# Antibody swaps against a Salmoninae pyrin domain-containing protein

The target is a pyrin domain-containing protein from Salmoninae: MVISSAQLLNIMEDLDSDGLKRFQWFLTQGVLNDYPPIPKSLLENRDRMDTVDKMVQSYRLDGAVTITLKILEKMNQNSLAGKLKKYI

The starting Fv, numbered sequentially along its heavy (H:) and light (L:) chains: VH: QVQLVQSGAEVKKPGASVKVSCKGSGYTFKDRNLHWVRQAPGQRLEWIGEIVPEFGITKYNQKFKGRVTLTVDISASTAYMELSSLRSEDTAVYYCARLRRGYEPLYAFDIWGQGTLVTVSS VL: DVVMTQSPLSLPVTPGEPASISCRSSQSLLLHGDKYGLNWYLQKPGQSPQLLIYGASNRFSGVPDRFSGSGSGTDFTLKISRVEAEDVGVYYCMQDKQTPYTFGQGTKVEIK

This is the structural model for those sequences.
């Protein structure tokens, strides 16, 4: 199964505004050694679509999916992480 | 010192399966992506697939059409490549390789295992 | 699949002389901005491949500065400014823009 940026966005749209803020915070922290953190200035006031675009630009699509899974699990969003895993 | 150490050489008959191991040390195994590459005698390198150890996410070269399975045992810091329905054309040295950490999606294989010769003969 | 074509396939050299290896891809390796998914590896006799250059032009840590990479789009070059005896082996380019990742045929560099 091939995941797309649109499918990743669908996952991100299930986060509420506080969830998006926390997700973006984790992106600034460097949650995986293969994937350096995104500078905080690049995520300030960015919406879900912008955040997906920045992840894909920073990590390619496969890396963006891996980072998203890691962050969702750190946020205890295990149902949403499971939804994303099904697209793979 | 970071290294990938692979299992020893194997001799197999056509139709059999082989499972090659790749043990990582000197780094946090679950945090780095692994790739598998092979080289038949006198031939170019050929990418087999990749695995994300923490989540078990795999991607395969379609050339192998479901004959290859990549797995990991995180507690043992070990990755495995299993190739089934072996043919004489599968005779090759099989390498595991670690994906480089970096900025601005520049990939590369920064650490390679020593290689495992798999010989398939009748 | 992206086809990678190297030339020459055999490159006999005299130590101290420069060497140049060409790699051409069947489609652009542009990722984003000025970033290219093109690597160079050296496989010395009896050894595993080792990374030399990533992103077309970035020398990997520990690689001597006599090695340099350049190119863009579909045309890439590895240069060795002064070949040393330890540089013998087979050089491969690889594209990592899209799966399956693919390698060139290899260029065998040897002392003449």
């Amino acid at each position: 199964m091939v995941i797309s940026s649109a499918q990743l966005l669908n996952i991100m749209e299930d986060l509420d505004s506080d969830g998006l803020k926390r997700f973006q915070w984790f992106l600034t922290q460097g949650v995986l050694n293969d994937y350096p953190p995104i500078p905080k200035s690049l995520l300030e006031n960015r919406d879900r679509m912008d955040t997906v675009d920045k992840m894909v630009q920073s990590y390619r699509l496969d890396g963006a999916v891996t980072i998203t899974l890691k962050i969702l699990e750190k946020m205890n969003q295990n149902s949403l992480a499971g939804k994303l895993k099904k697209y793979i | 010192q970071v290294q990938l150490v692979q299992s020893g050489a194997e001799v197999k008959k056509p139709g059999a399966s082989v499972k090659v191991s790749c043990k990582g040390s000197g780094y946090t195994f679950k945090d780095r992506n692994l790739h598998w590459v092979r080289q038949a005698p006198g031939q170019r390198l050929e990418w087999i697939g990749e695995i994300v150890p923490e989540f078990g996410i795999t991607k395969y070269n379609q050339k192998f059409k479901g004959r290859v399975t990549l797995t990991v045992d995180i507690s043992a810091s070990t990755a495995y490549m299993e190739l089934s329905s072996l043919r004489s054309e599968d005779t090759a040295v099989y390498y595991c390789a670690r994906l480089r950490r970096g900025y601005e999606p520049l990939y590369a294989f920064d650490i390679w295992g020593q290689g495992t010769l798999v010989t398939v003969s009748s | 699949d992206v086809v990678m074509t190297q030339s020459p396939l055999s490159l006999p050299v005299t130590p101290g002389e420069p060497a140049s290896i060409s790699c051409r891809s069947s489609q652009s390796l542009l990722l984003h901005g000025d970033k290219y998914g093109l690597n160079w590896y050296l496989q010395k006799p009896g050894q595993s491949p080792q990374l030399l250059i990533y992103g077309a032009s970035n020398r990997f840590s520990g690689v001597p500065d006599r090695f340099s990479g350049s190119g863009s789009g579909t045309d890439f070059t590895l240069k060795i400014s002064r070949v040393e005896a330890e540089d013998v082996g087979v050089y491969y380019c690889m594209q990592d823009k899209q799966t399956p990742y693919t390698f060139g045929q290899g260029t065998k560099v040897e002392i003449k």

All structures and changes in binding described here are predicted, not measured.

## Round 1: L:D96->W

What does L:D96->W do in CDR-L3?

It ranks worse than the starting design, which remains the reference. The aspartate forms a salt bridge and a backbone hydrogen bond with target R60. Tryptophan cannot be placed reliably, so blaming the lost charge pair is an inference.

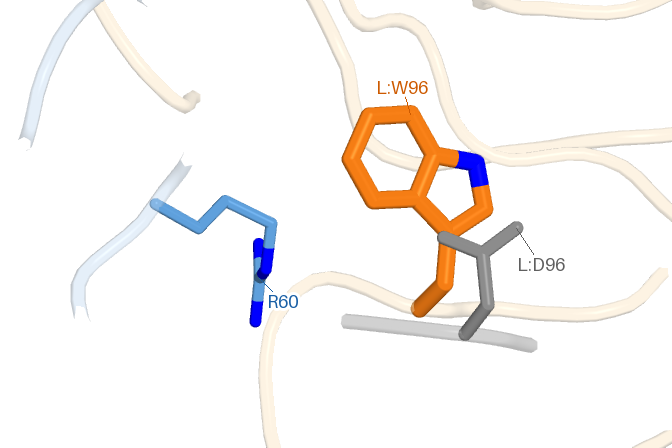
L:D96->W beside target R60, with the old side chain gray, the new one orange and the target blue. Only one of the repeated predictions is pictured each time, with dashes for its possible hydrogen bonds; a bond that most other predictions lack is treated as absent in the text.

## Round 2: L:L31->F

How does L:L31->F fare in CDR-L1?

It underperforms in silico and is dropped. Leucine rests against target R60. The phenylalanine variant yields no dependable model, leaving the cause open.

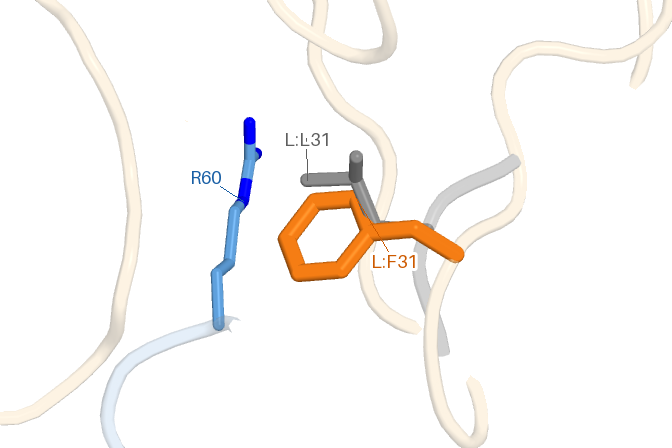
L:L31->F beside target R60.

## Round 3: H:E54->W

What follows from H:E54->W in CDR-H2?

The design ranks worse, so glutamate stays. It forms a salt bridge with target K70, though it also lies near the like-charged target E73. Tryptophan may be too bulky here, but its placement is too uncertain to tell.

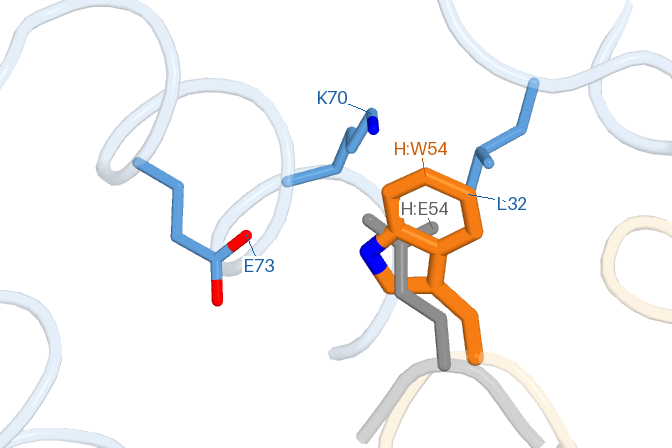
H:E54->W with target L32, K70 and E73.

## Round 4: H:R32->H

Where does H:R32->H, in CDR-H1, rank?

It ranks far better and becomes the reference. Histidine trades arginine's salt bridge with target D34 for a hydrogen bond and still lies against that residue. Nearby, H:T28 gains a hydrogen bond to target N33, while H:D31 meets target L32 and bonds to the backbone of N33. H:R101 loses its bond to that backbone. A ring may fit this target loop better than a long, flexible cation.

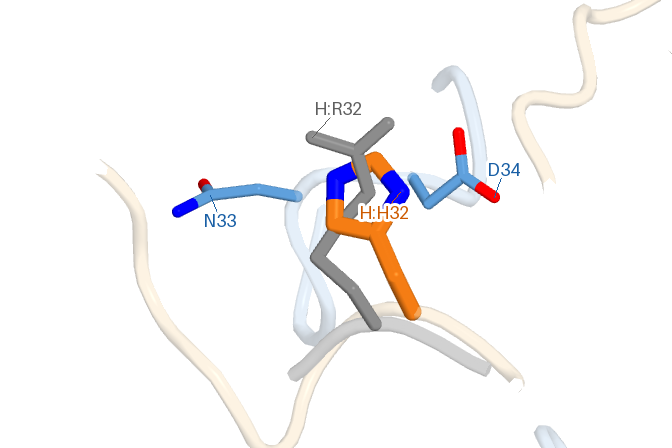
H:R32->H with target N33 and D34.

## Round 5: H:Y103->N

What happens with H:Y103->N in CDR-H3?

It underperforms by a wide margin in silico and is discarded. Tyrosine lies across target P36, I38 and P39, whereas asparagine only grazes P36. The new H:T28 and H:D31 contacts also vanish. A small polar amide is probably a poor substitute for a broad ring on this nonpolar patch.

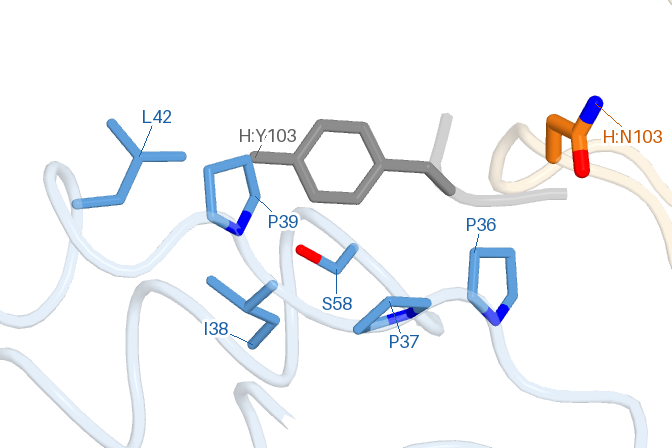
H:Y103->N with target residues including P36, I38 and P39.

## Round 6: H:E54->N

How does H:E54->N compare with the reference?

The two rank about level, and glutamate is kept. Asparagine gives up the salt bridge and merely brushes target L32 and K70, but it also removes a negative charge near target E73. The lost attraction and relieved repulsion may cancel.

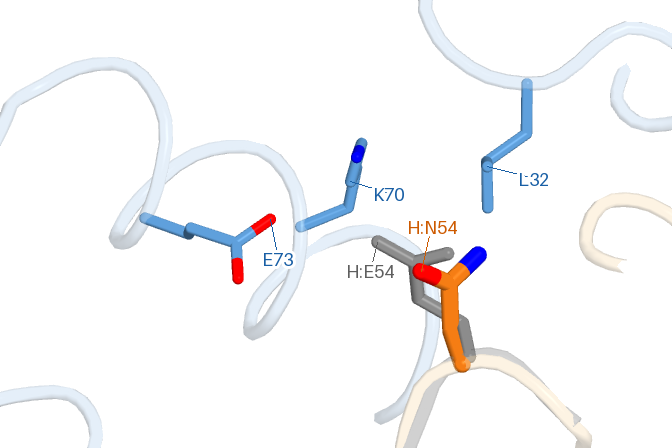
H:E54->N with target L32, K70 and E73.

## Round 7: H:L99->Y

What comes of H:L99->Y in CDR-H3?

It ranks far worse, so leucine remains. Leucine hardly reaches target D34, and tyrosine only skims D34 and R60. H:R100 gains a salt bridge to D34, while the H:T28 and H:D31 contacts from round 4 disappear. Direct contacts explain little, although the larger side chain might displace neighbouring loops.

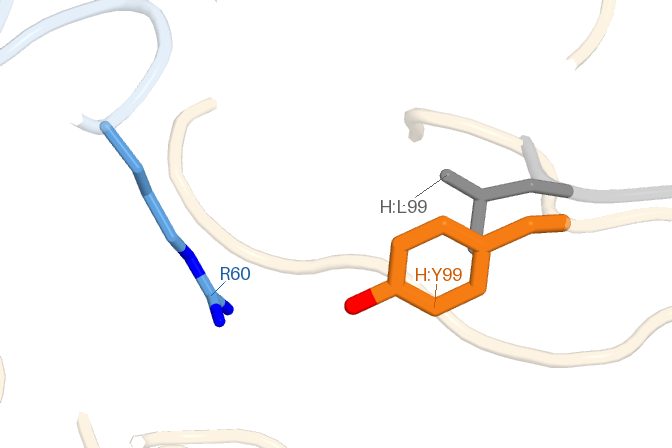
H:L99->Y beside target R60.

## Round 8: H:R100->F

And H:R100->F, one position along?

The ranking hardly moves, and the reference stands. Both side chains make only marginal contact with target D34, which may explain why such different chemistry is tolerated. H:H32 loses its hydrogen bond to D34 at no evident cost.

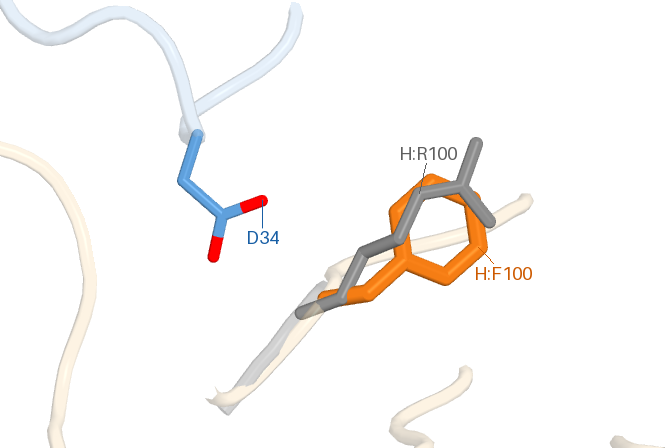
H:R100->F beside target D34.

## Round 9: H:Y107->Q

How does the design respond to H:Y107->Q in CDR-H3?

It outperforms the reference in silico, and the swap is carried forward. Glutamine keeps tyrosine's contact with target R60 but loses its hydrogen bond to target D62. H:E104 gains a hydrogen bond to target S58, and the H:T28 and H:D31 contacts from round 4 are lost. The slimmer side chain may let the loop settle more comfortably around S58 and R60.

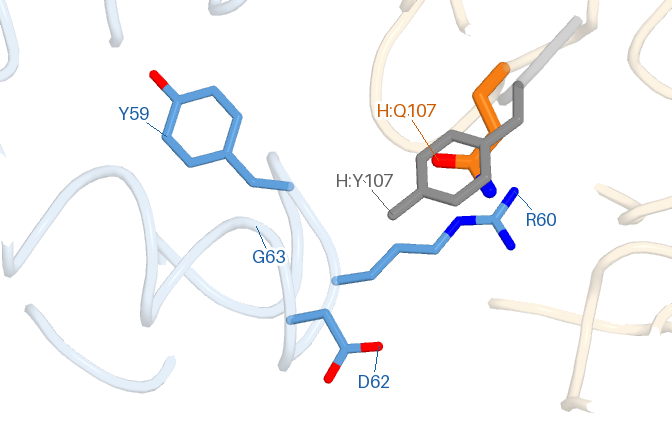
H:Y107->Q with target Y59, R60, D62 and G63.

## Round 10: L:L31->W

What is the effect of L:L31->W in CDR-L1?

It ranks about the same and is not adopted. Tryptophan leans on target R60 much as leucine does. Size alone therefore seems unlikely to explain phenylalanine's result, although that swap was made on a different reference.

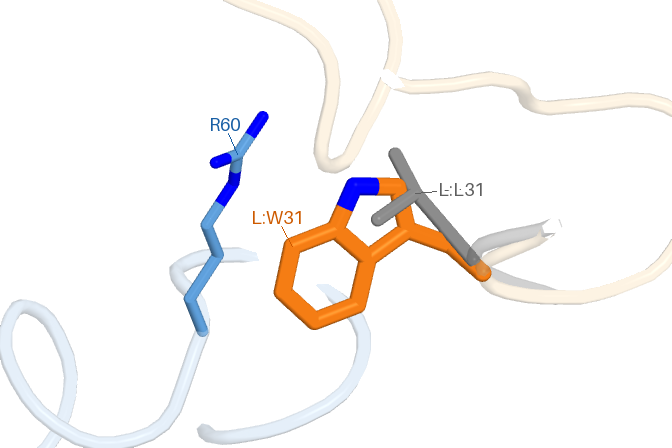
L:L31->W beside target R60.

## Round 11: H:P105->G

Where does H:P105->G, in CDR-H3, leave the design?

It ranks better and takes over as the reference. Glycine retains the backbone hydrogen bond to target R60 and adds backbone-to-backbone bonds with target Q57 and S58. Unlike proline, it has an amide hydrogen to donate and great freedom to turn, which plausibly allows this pairing. Elsewhere, H:Y103 gains contact with target P36, H:R101 loses a hydrogen bond to target Y35, and H:E104 loses its hold on S58.

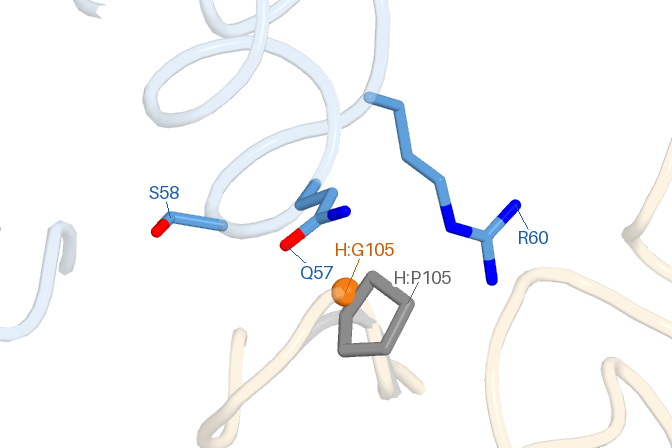
H:P105->G with target Q57, S58 and R60.

## Round 12: H:E104->D

What about the neighbouring swap, H:E104->D?

The result is roughly a tie, so glutamate stays. Both acids sit at the fringe of target Q57 and S58. The H:T28 and H:D31 contacts return without lifting the rank, suggesting that they count for little alone.

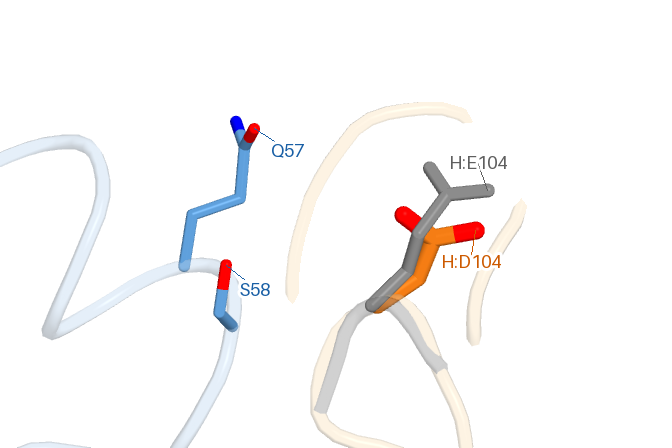
H:E104->D with target Q57 and S58.

## Round 13: H:H32->Y

How does H:H32->Y perform in CDR-H1?

It ranks on a par with the reference, which keeps histidine. Tyrosine lies against target N33 and D34 without histidine's hydrogen bond, and the H:T28 and H:D31 contacts appear here too. This supports the idea that a ring's fit matters more than the bond to D34.

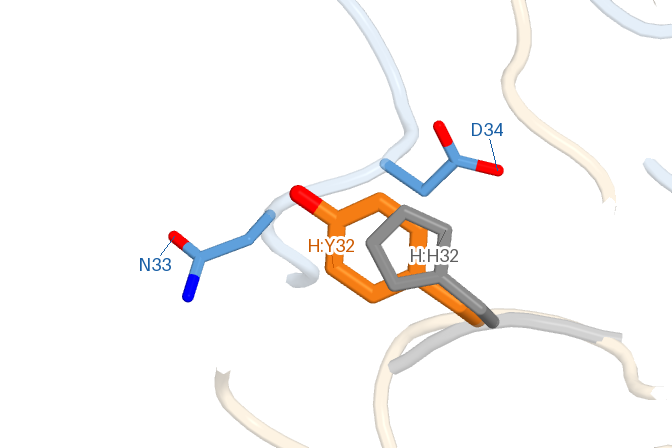
H:H32->Y with target N33 and D34.

## Round 14: L:K97->F

What does L:K97->F do in CDR-L3?

It leaves the rank essentially unchanged and is set aside. Neither residue does more than graze target R60, so this position appears peripheral. H:R101 regains its hydrogen bond to target Y35 with no clear benefit.

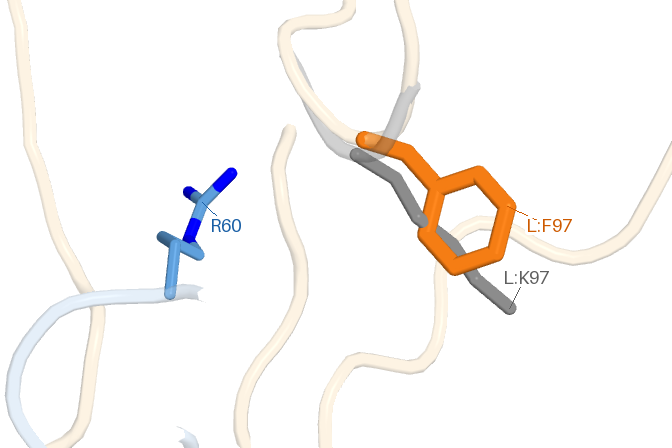
L:K97->F beside target R60.

## Round 15: L:D96->W

How does L:D96->W fare on the current reference?

It underperforms in silico, as in round 1, and aspartate is retained. Tryptophan rests against target R60 but makes neither the salt bridge nor the backbone hydrogen bond. H:G105, H:Q107 and L:L31 also lose their contacts with R60, suggesting that the aspartate positions this arginine for both chains.

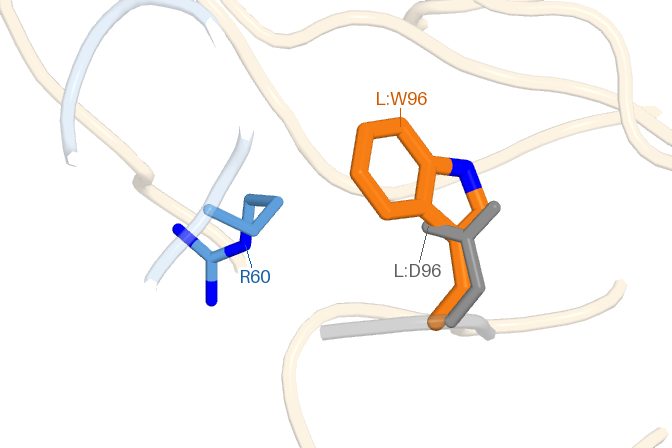
L:D96->W beside target R60.

## The design with H:R32->H, H:P105->G and H:Y107->Q

Which design ranks best overall?

The reference from round 11 does. It ranks far better than the start, and its interface is predicted with confidence: VH: QVQLVQSGAEVKKPGASVKVSCKGSGYTFKDHNLHWVRQAPGQRLEWIGEIVPEFGITKYNQKFKGRVTLTVDISASTAYMELSSLRSEDTAVYYCARLRRGYEGLQAFDIWGQGTLVTVSS VL: DVVMTQSPLSLPVTPGEPASISCRSSQSLLLHGDKYGLNWYLQKPGQSPQLLIYGASNRFSGVPDRFSGSGSGTDFTLKISRVEAEDVGVYYCMQDKQTPYTFGQGTKVEIK

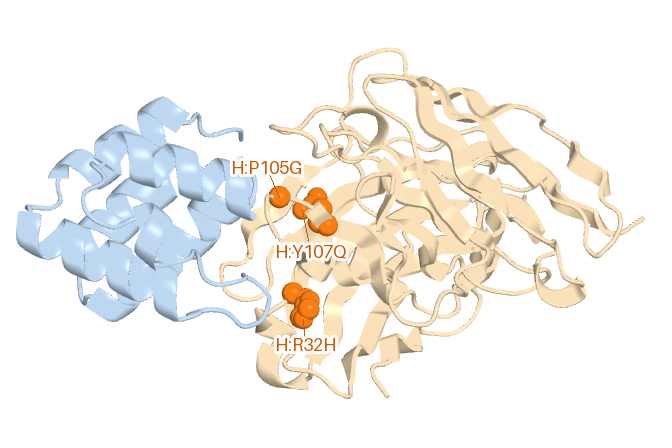
The whole complex, with the target pale blue, the binder pale orange and the swaps H:R32->H, H:P105->G and H:Y107->Q as orange spheres.

What does this target want from a binder?

The predictions favor surrounding target R60, with aspartate at L:96 to pair with its charge, glutamine rather than tyrosine at H:107, and leucine or tryptophan at L:31. Alongside, they favor glycine over proline at H:105, where the backbone can bond to target Q57 and S58.

Along the target loop from N33 to P36, they favor rings: histidine or tyrosine at H:32 against D34, and tyrosine at H:103 over P36. H:R101 also engages target D34, Y35 and Y59, while H:F55 covers target T66, L69 and K70, and H:I57 meets target I88. These three positions are never varied, so their preferences are untested.

The predictions disfavor arginine at H:32, asparagine at H:103, tyrosine at H:99, phenylalanine at L:31, and tryptophan at H:54 or L:96. The swaps tried at the peripheral positions H:100, H:104 and L:97 make little difference, and an extra hydrogen bond or salt bridge does not by itself mean stronger predicted binding.